The starting design is a 125-residue nanobody that lies along a mostly helical surface of its target, a winged helix-turn-helix transcriptional regulator from Hungatella.

The target sequence, possibly a single domain of the protein: IEQSFPCSKFVLDKGYTLEKMKIQKMEERKEKILSLIKANPSITQGEIMEKLNLSRKQVQSLMKLLNNQGQIRRIGSNRNGYWEVS

The starting binder: QVQLVETGGGLVQAGGSLRLSCAASGRLFFLLTMAWFRQAPGTEREFVALIGIAGITEYADSVKGRFVISRDNDKNMAYLQMNSLKSEDTAIYYCGATTRRRFGGRRRPESYDYWGQGTQVTVSS

This is the structural model for those sequences.
Amino acid sequence: IEQSFPCSKFVLDKGYTLEKMKIQKMEERKEKILSLIKANPSITQGEIMEKLNLSRKQVQSLMKLLNNQGQIRRIGSNRNGYWEVS
Amino acid sequence: QVQLVETGGGLVQAGGSLRLSCAASGRLFFLLTMAWFRQAPGTEREFVALIGIAGITEYADSVKGRFVISRDNDKNMAYLQMNSLKSEDTAIYYCGATTRRRFGGRRRPESYDYWGQGTQVTVSS
């Protein structure tokens, strides 16, 4: 583990590794949500929260992101509709 | 840019096993959906198995219970363990990869952006 001078590479590499881990975790969560929706297109956010151990805010944010990226689409009404995985 | 190289093919007797490996170049392997397809002469490229970035797998019905796909993100590798091989498994096996996040259509070869050159698997009876 390098310090300020001989370790500057390690600090940058460790920071890159933490950012990579954040991106990987985000993409994994998106894939898990997509898999749940594919299996149950009428799944509720509460069910997603429970199955993935995520907060309501996390699920809402991820669902909004997936929708904005065109990976899911709401079919029908908010009350009586379902999700389509693209 | 991703380059894929398959290894591990060969001749094996029916009932035998082979393990295929797919080495991928680049830093973003952890964002790739990885898949195996196969092609016998006179046929179209056929889906075999896929593994997503979260490790979620799918298999063609013809190989379920006999084949296991896996990945090792530290080594930039995907693997296909093939057990209980049958003569109808004879084909060129291709490793495919994509960065696309579209969940639908992942069993279609058109959904994959990168391909290896393939490795021959021949199962003798």

Residues are numbered sequentially along each chain, without an antibody scheme. In the binder's CDR1, F30 and L31 cover target K20, I23, Q24 and E27. In CDR2, I53, A54 and I56 gather around target E31. From CDR3, R106 forms a salt bridge with that same glutamate, F103 rests against target L34, S35, K38 and V85, and the backbones of R101 and G104 hydrogen-bond to target Q71 and S86, respectively. All structures and binding effects described here are computed, with nothing measured.

## L31F

Binder L31 sits against target I23 and E27, so how does the larger side chain of L31F fare? It is expected to hurt badly, and the binder can no longer be placed reliably. A rigid ring may be too bulky for the space leucine occupies. The starting design remains the running best.

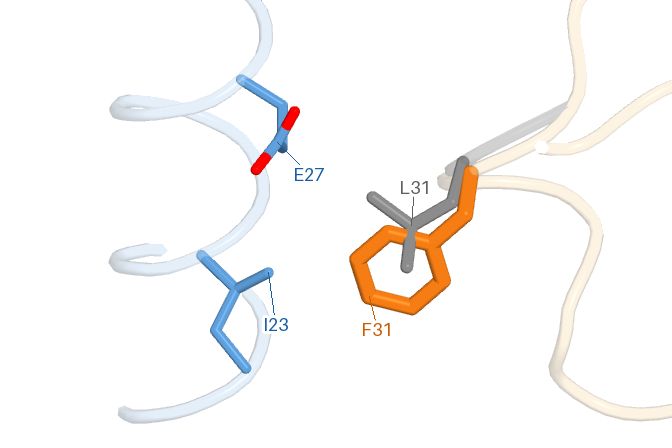
L31F is laid onto the earlier design's pose beside target I23 and E27, with the old side chain gray, the new one orange and target residues blue. Throughout, dashed lines are the polar contacts of just the one model drawn; only those that persist from model to model count as bonds in the text.

## R27G

What happens when R27G removes a CDR1 side chain that only grazes target Y16 and K20? Predicted binding hardly moves, and the change is not kept. Glycine makes no lasting contact with the target, and the arginine was probably contributing little.

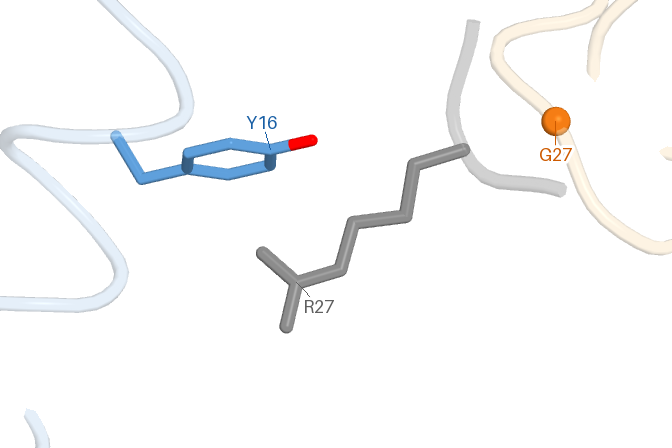
R27G is shown with target Y16.

## G104N

Binder G104 meets target S86 backbone to backbone, so what does adding a side chain with G104N do? The change is expected to help, and this variant becomes the running best. Asparagine keeps the backbone bond, leans on S86, and adds hydrogen bonds to target K38 and the backbone of V85. Its amide can both donate and accept hydrogen bonds, which likely suits this polar spot and outweighs binder I53 losing touch with target E28.

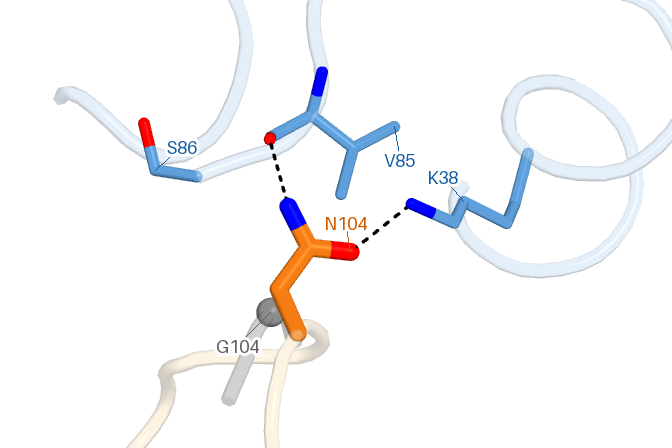
G104N is shown with target K38, V85 and S86.

## R27F

With binder R27 now just brushing target Y16, what comes of the aromatic ring in R27F? It is expected neither to help nor to hurt, so arginine stays. Phenylalanine finds no steady partner. Binder I53 and R101 gain packing against target E28 and Q71, respectively, with no evident benefit.

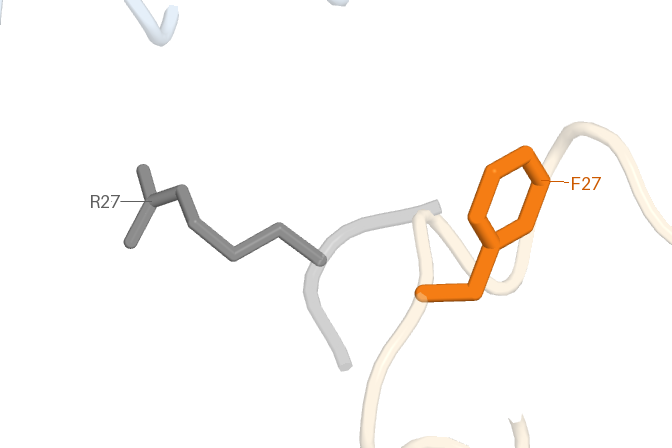
R27F is shown with the old binder laid onto the new pose and no target residue near enough to draw.

## R27I and F30Q

What if R27I replaces the arginine near target Y16 while F30Q replaces the ring lying on target K20 and Q24? Little net effect is expected, and the running best stands. The binder shifts, with Q30 touching target Q24 and bonding to it through the backbone. Packing grows at target E28, S35 and V85, but CDR3 loses its backbone bonds to target Q71 and S86. These gains and losses may cancel.

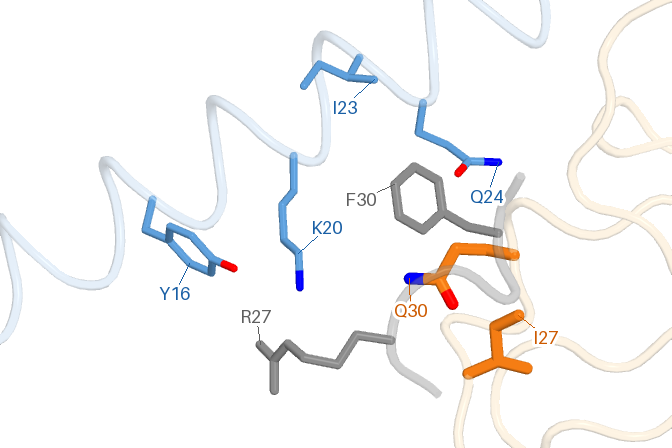
F30Q and R27I are shown with target Y16, K20, I23 and Q24.

## R27S and I56Q

How does the binder take R27S, again near target Y16, together with I56Q, where isoleucine rests on target E31 and K32? The pair is expected to hurt severely and leaves no dependable binding position. Since other changes at binder position 27 are tolerated, suspicion falls on I56Q, though it is not tested alone. Isoleucine may cover the carbon stems of those charged target residues better than polar glutamine can.

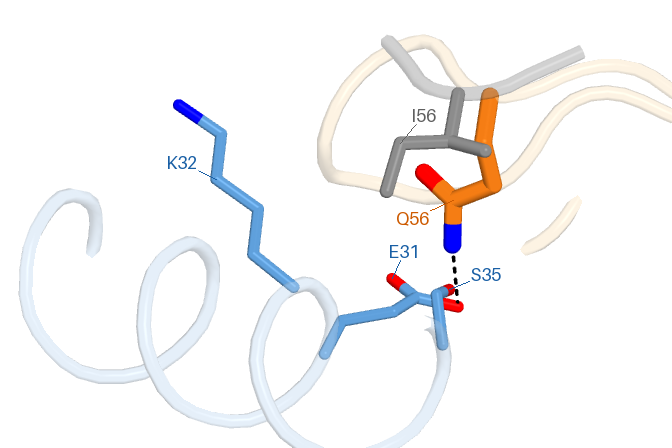
I56Q is shown with target E31, K32 and S35.

## R101F

Binder R101 now has a salt bridge to target E27 and a backbone bond to Q71, so what follows from R101F? Binding is expected to stay about level, and the change is dropped. The ring settles against target E31 and L34 and the Q71 bond survives, but binder F103 and N104 lose their backbone bonds to target S86. New packing seems roughly to repay the lost polar contacts.

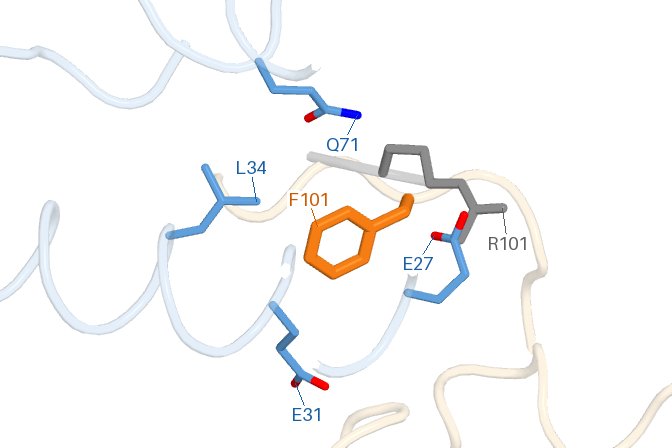
R101F is shown with target E27, E31, L34 and Q71.

## F103G and N104Y

Binder F103 lies against target L34, S35, K38 and V85, while N104 bonds to target K38, V85 and S86. What do F103G and N104Y do together? They are expected to hurt greatly, and no trustworthy complex emerges. Glycine removes a broad hydrophobic surface and may loosen the loop, while tyrosine may crowd the neighboring polar site. Either or both could be responsible.

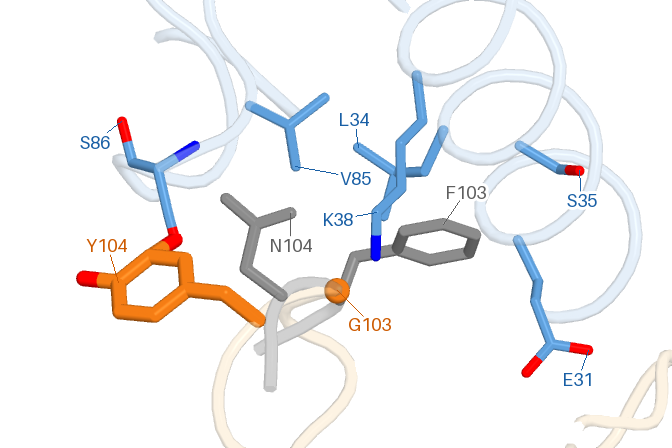
F103G and N104Y are shown with target E31, L34, S35, K38, V85 and S86.

## F30L and I56V

What about F30L and I56V, which shrink the side chains lying on target K20 and Q24 and on target E31 and K32? No real difference is expected, so neither is carried forward. Binder L30 makes a backbone bond to target Q24, and V56 touches target E31 and S35. CDR3 loses backbone bonds to target Q71 and S86, though binder R102 gains a bond to the S86 backbone. Smaller hydrophobic residues appear acceptable at both positions.

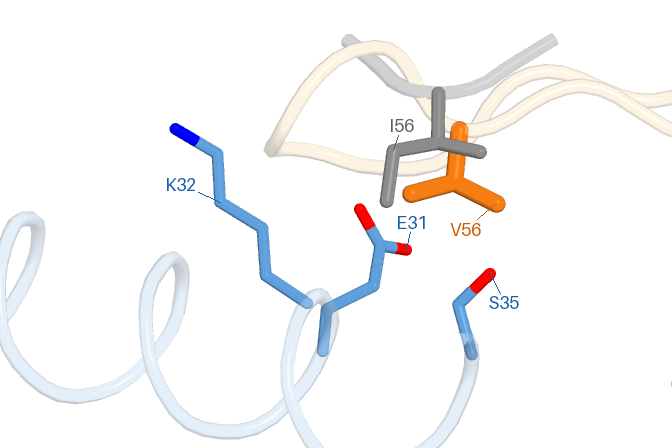
I56V is shown with target E31, K32 and S35.

## A54G

Binder A54 tucks among target E28, E31 and K32 and bonds to E31 through its backbone. What is the effect of removing its methyl group with A54G? This is expected to hurt. The backbone bond remains and binder G55 adds another, but the packing at position 54 vanishes and binder I56 loses target K32. The methyl probably fills a small hollow on the helix.

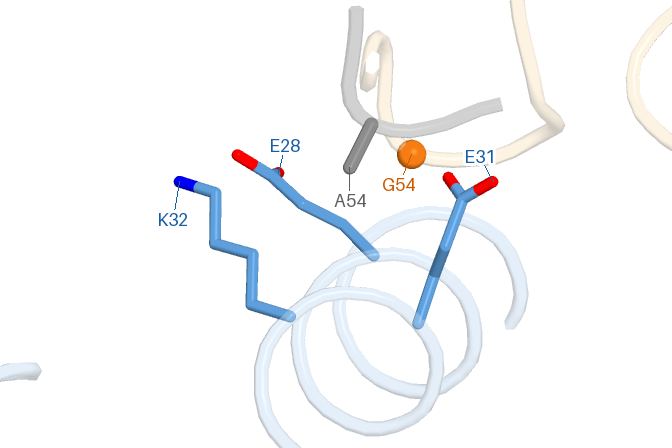
A54G is shown with target E28, E31 and K32.

## A54E

And if A54E puts glutamate in that same spot among target E28, E31 and K32? The variant is expected to hurt binding sharply, and its position on the target becomes uncertain. A longer, negative side chain would plausibly be both cramped and repelled by the target's glutamates. Alanine stays.

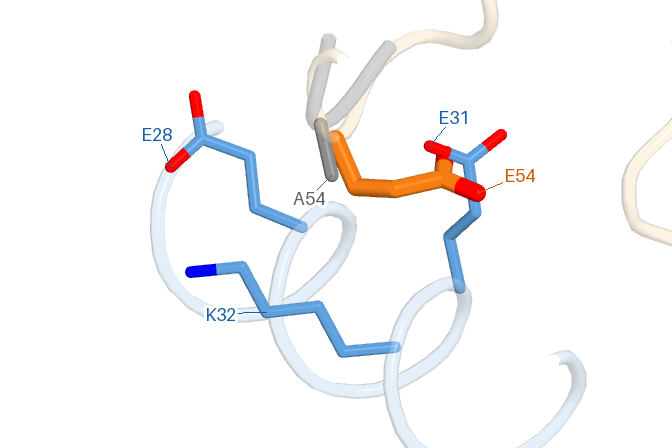
A54E is laid onto the earlier design's pose beside target E28, E31 and K32.

## R102N

In CDR3, R102 only skims target S86, so does R102N matter? It is expected to help, and it joins G104N in the running best. Asparagine touches S86 just as lightly. Nearby, binder R101 trades its backbone bond to target Q71 for packing, and N104 settles against target V85. These small adjustments do not clearly explain the gain.

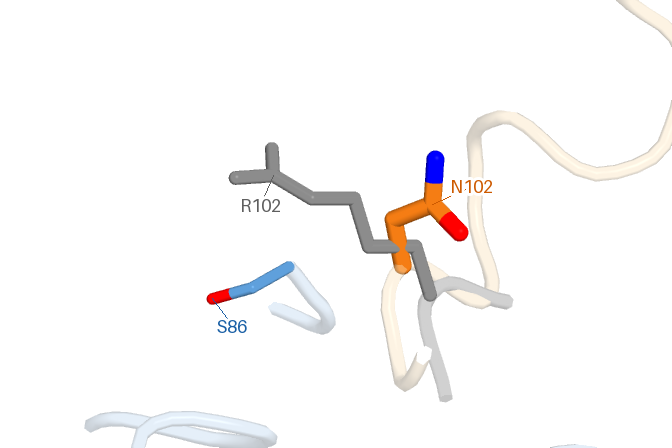
R102N is shown with target S86.

## I53V and N104S

Binder I53 touches target E27 and E28 and bonds to E31, while N104 engages target K38, V85 and S86. What results from shortening both with I53V and N104S? Together they are expected to help, and both enter the running best. Valine rests on target E27 and E31 and keeps the backbone bond. Serine preserves asparagine's hydrogen bonds without its packing, and binder L31 loses contact with target E27. The same bonds with less bulk may make an easier fit, but neither change can be credited alone.

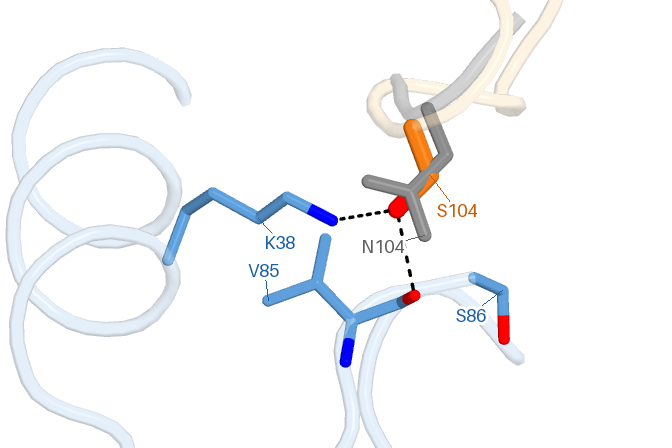
N104S is shown with target K38, V85 and S86.

## N102L

Binder N102 makes only glancing contact with target S86, so how does the hydrophobic N102L compare? Leucine is expected to hurt, and asparagine is retained. The new side chain does lie more fully against S86, so added contact is no guarantee of improvement. A small polar residue may suit this position better than either leucine or the original long, charged arginine.

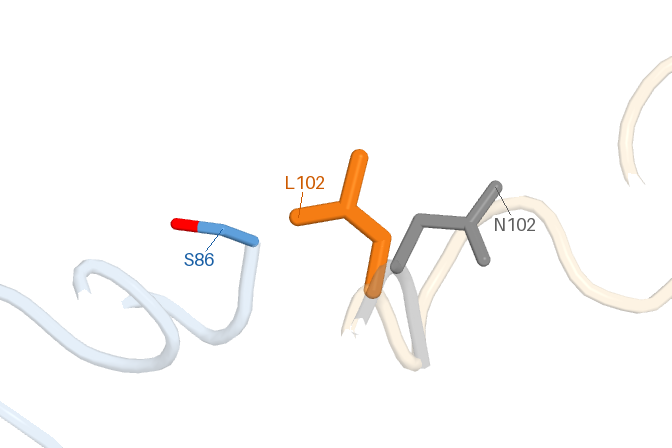
N102L is shown with target S86.

## F30D

The ring of binder F30 lies along target K20 and Q24. What if F30D puts a negative charge there? The change is expected to hurt. Aspartate keeps both contacts and forms a salt bridge with K20, and neighboring CDR1 residues gain contacts too, but binder R101 parts from target K30, Q69 and Q71. The salt bridge may not repay the cost of stripping water from aspartate and losing that CDR3 packing.

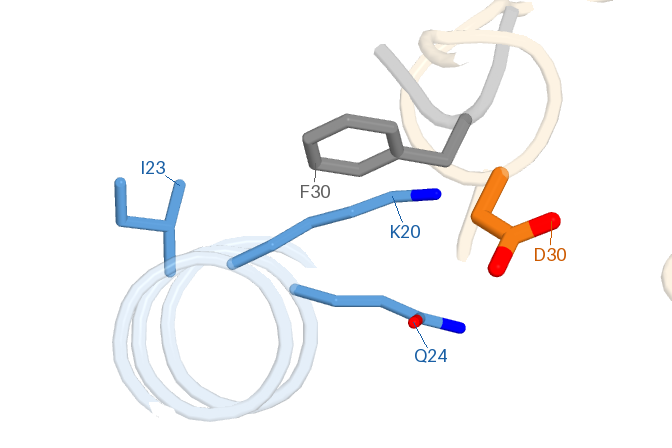
F30D is shown with target K20, I23 and Q24.

## A54S and R101Y

Binder A54 still nestles among target E28, E31 and K32, while R101 now touches target Q69 and Q71, close to the like charge of K30. How do A54S and R101Y fare? The combination is expected to hurt. Serine keeps alanine's contacts and adds a hydrogen bond to E31, while tyrosine lies against target K30 and Q71 and bonds to Q71 through its backbone. The contacts do not account for the decline, although burying a hydroxyl at position 54 could be costly.

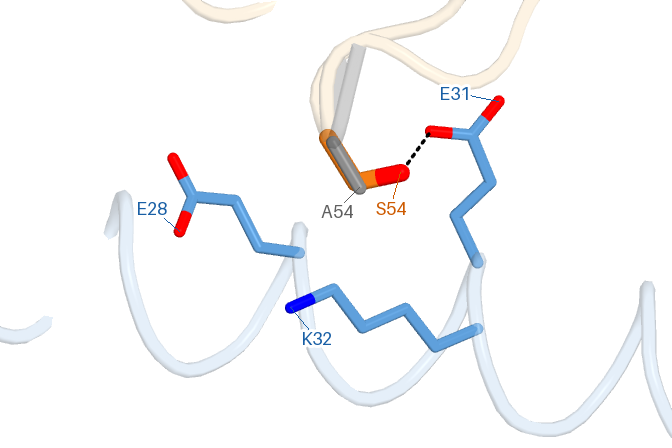
A54S is shown with target E28, E31 and K32.

## I56H and R101Q

What happens when I56H replaces the isoleucine on target E31 and K32, and R101Q replaces the arginine beside target K30, Q69 and Q71? These changes are expected to hurt a great deal, with no convincing placement of the binder. Their effects cannot be separated, but the result echoes the variant containing I56Q and suggests that position 56 prefers a hydrophobic side chain.

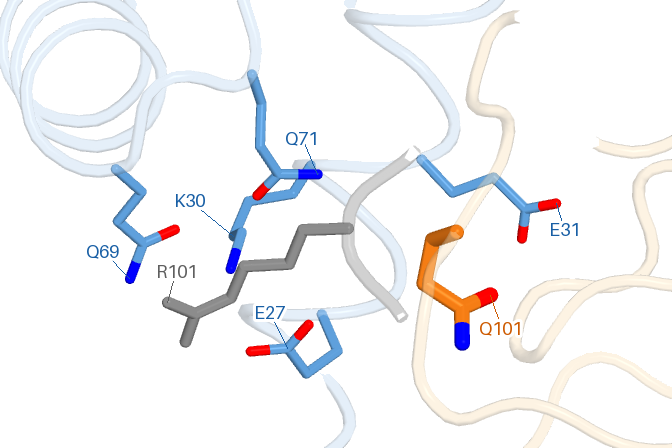
R101Q is laid onto the earlier design's pose beside target E27, K30, E31, Q69 and Q71.

## F30Y

What does F30Y do by adding a hydroxyl to the ring on target K20 and Q24? It is expected to leave binding much as it is, so phenylalanine stays. Tyrosine touches the same residues, and binder L31 regains target E27. The ring presumably does the same job in both.

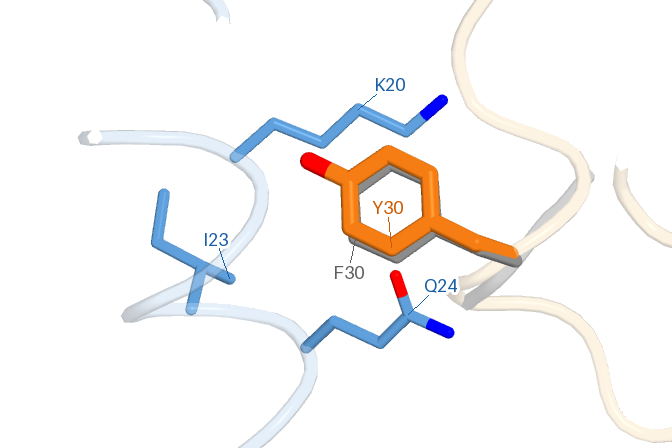
F30Y is shown with target K20, I23 and Q24.

## What does this target want from a binder?

The overall best design carries I53V, R102N and G104S, the last reached by way of asparagine. It is predicted to bind far better than the start, and its interface is modelled with confidence.

Its sequence: QVQLVETGGGLVQAGGSLRLSCAASGRLFFLLTMAWFRQAPGTEREFVALIGVAGITEYADSVKGRFVISRDNDKNMAYLQMNSLKSEDTAIYYCGATTRRNFSGRRRPESYDYWGQGTQVTVSS

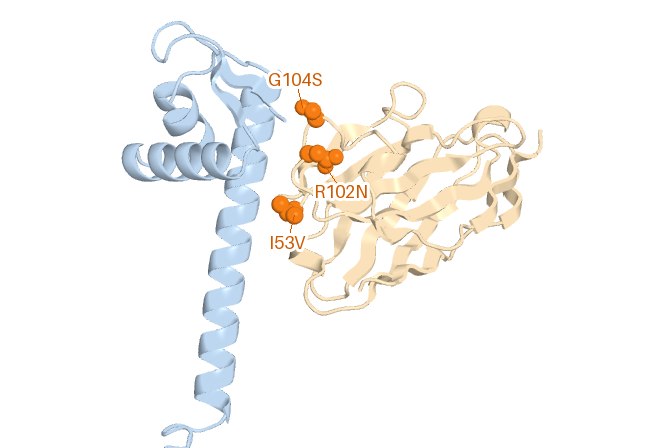
The whole final complex is shown with the target pale blue, the binder pale orange and the side chains that differ from the start as orange spheres.

The predictions favor compact hydrophobic side chains in CDR2 around target E31: valine at 53, alanine at 54, and isoleucine or perhaps valine at 56. These cover the stems of the helix's charged residues, while the CDR2 backbone and binder R106 supply polar partners for E31.

In CDR3, the favored design keeps F103 against target L34, S35, K38 and V85, with small polar residues on either side. Asparagine is preferred at 102, and serine or asparagine at 104 bonds to target K38 and the backbone of V85 and S86. In CDR1, the predictions support leucine at 31 and an uncharged residue at 30, where phenylalanine and tyrosine fare alike. Binder position 27 appears to matter little, and 101 tolerates phenylalanine in the one setting tried.

On the binder, the predictions argue against phenylalanine at 31, acidic residues at 30 or 54, glycine at 54 and leucine at 102. Less certainly, because the evidence comes from paired changes, they also discourage polar residues at 56 and removing the F103 ring while adding bulk at 104.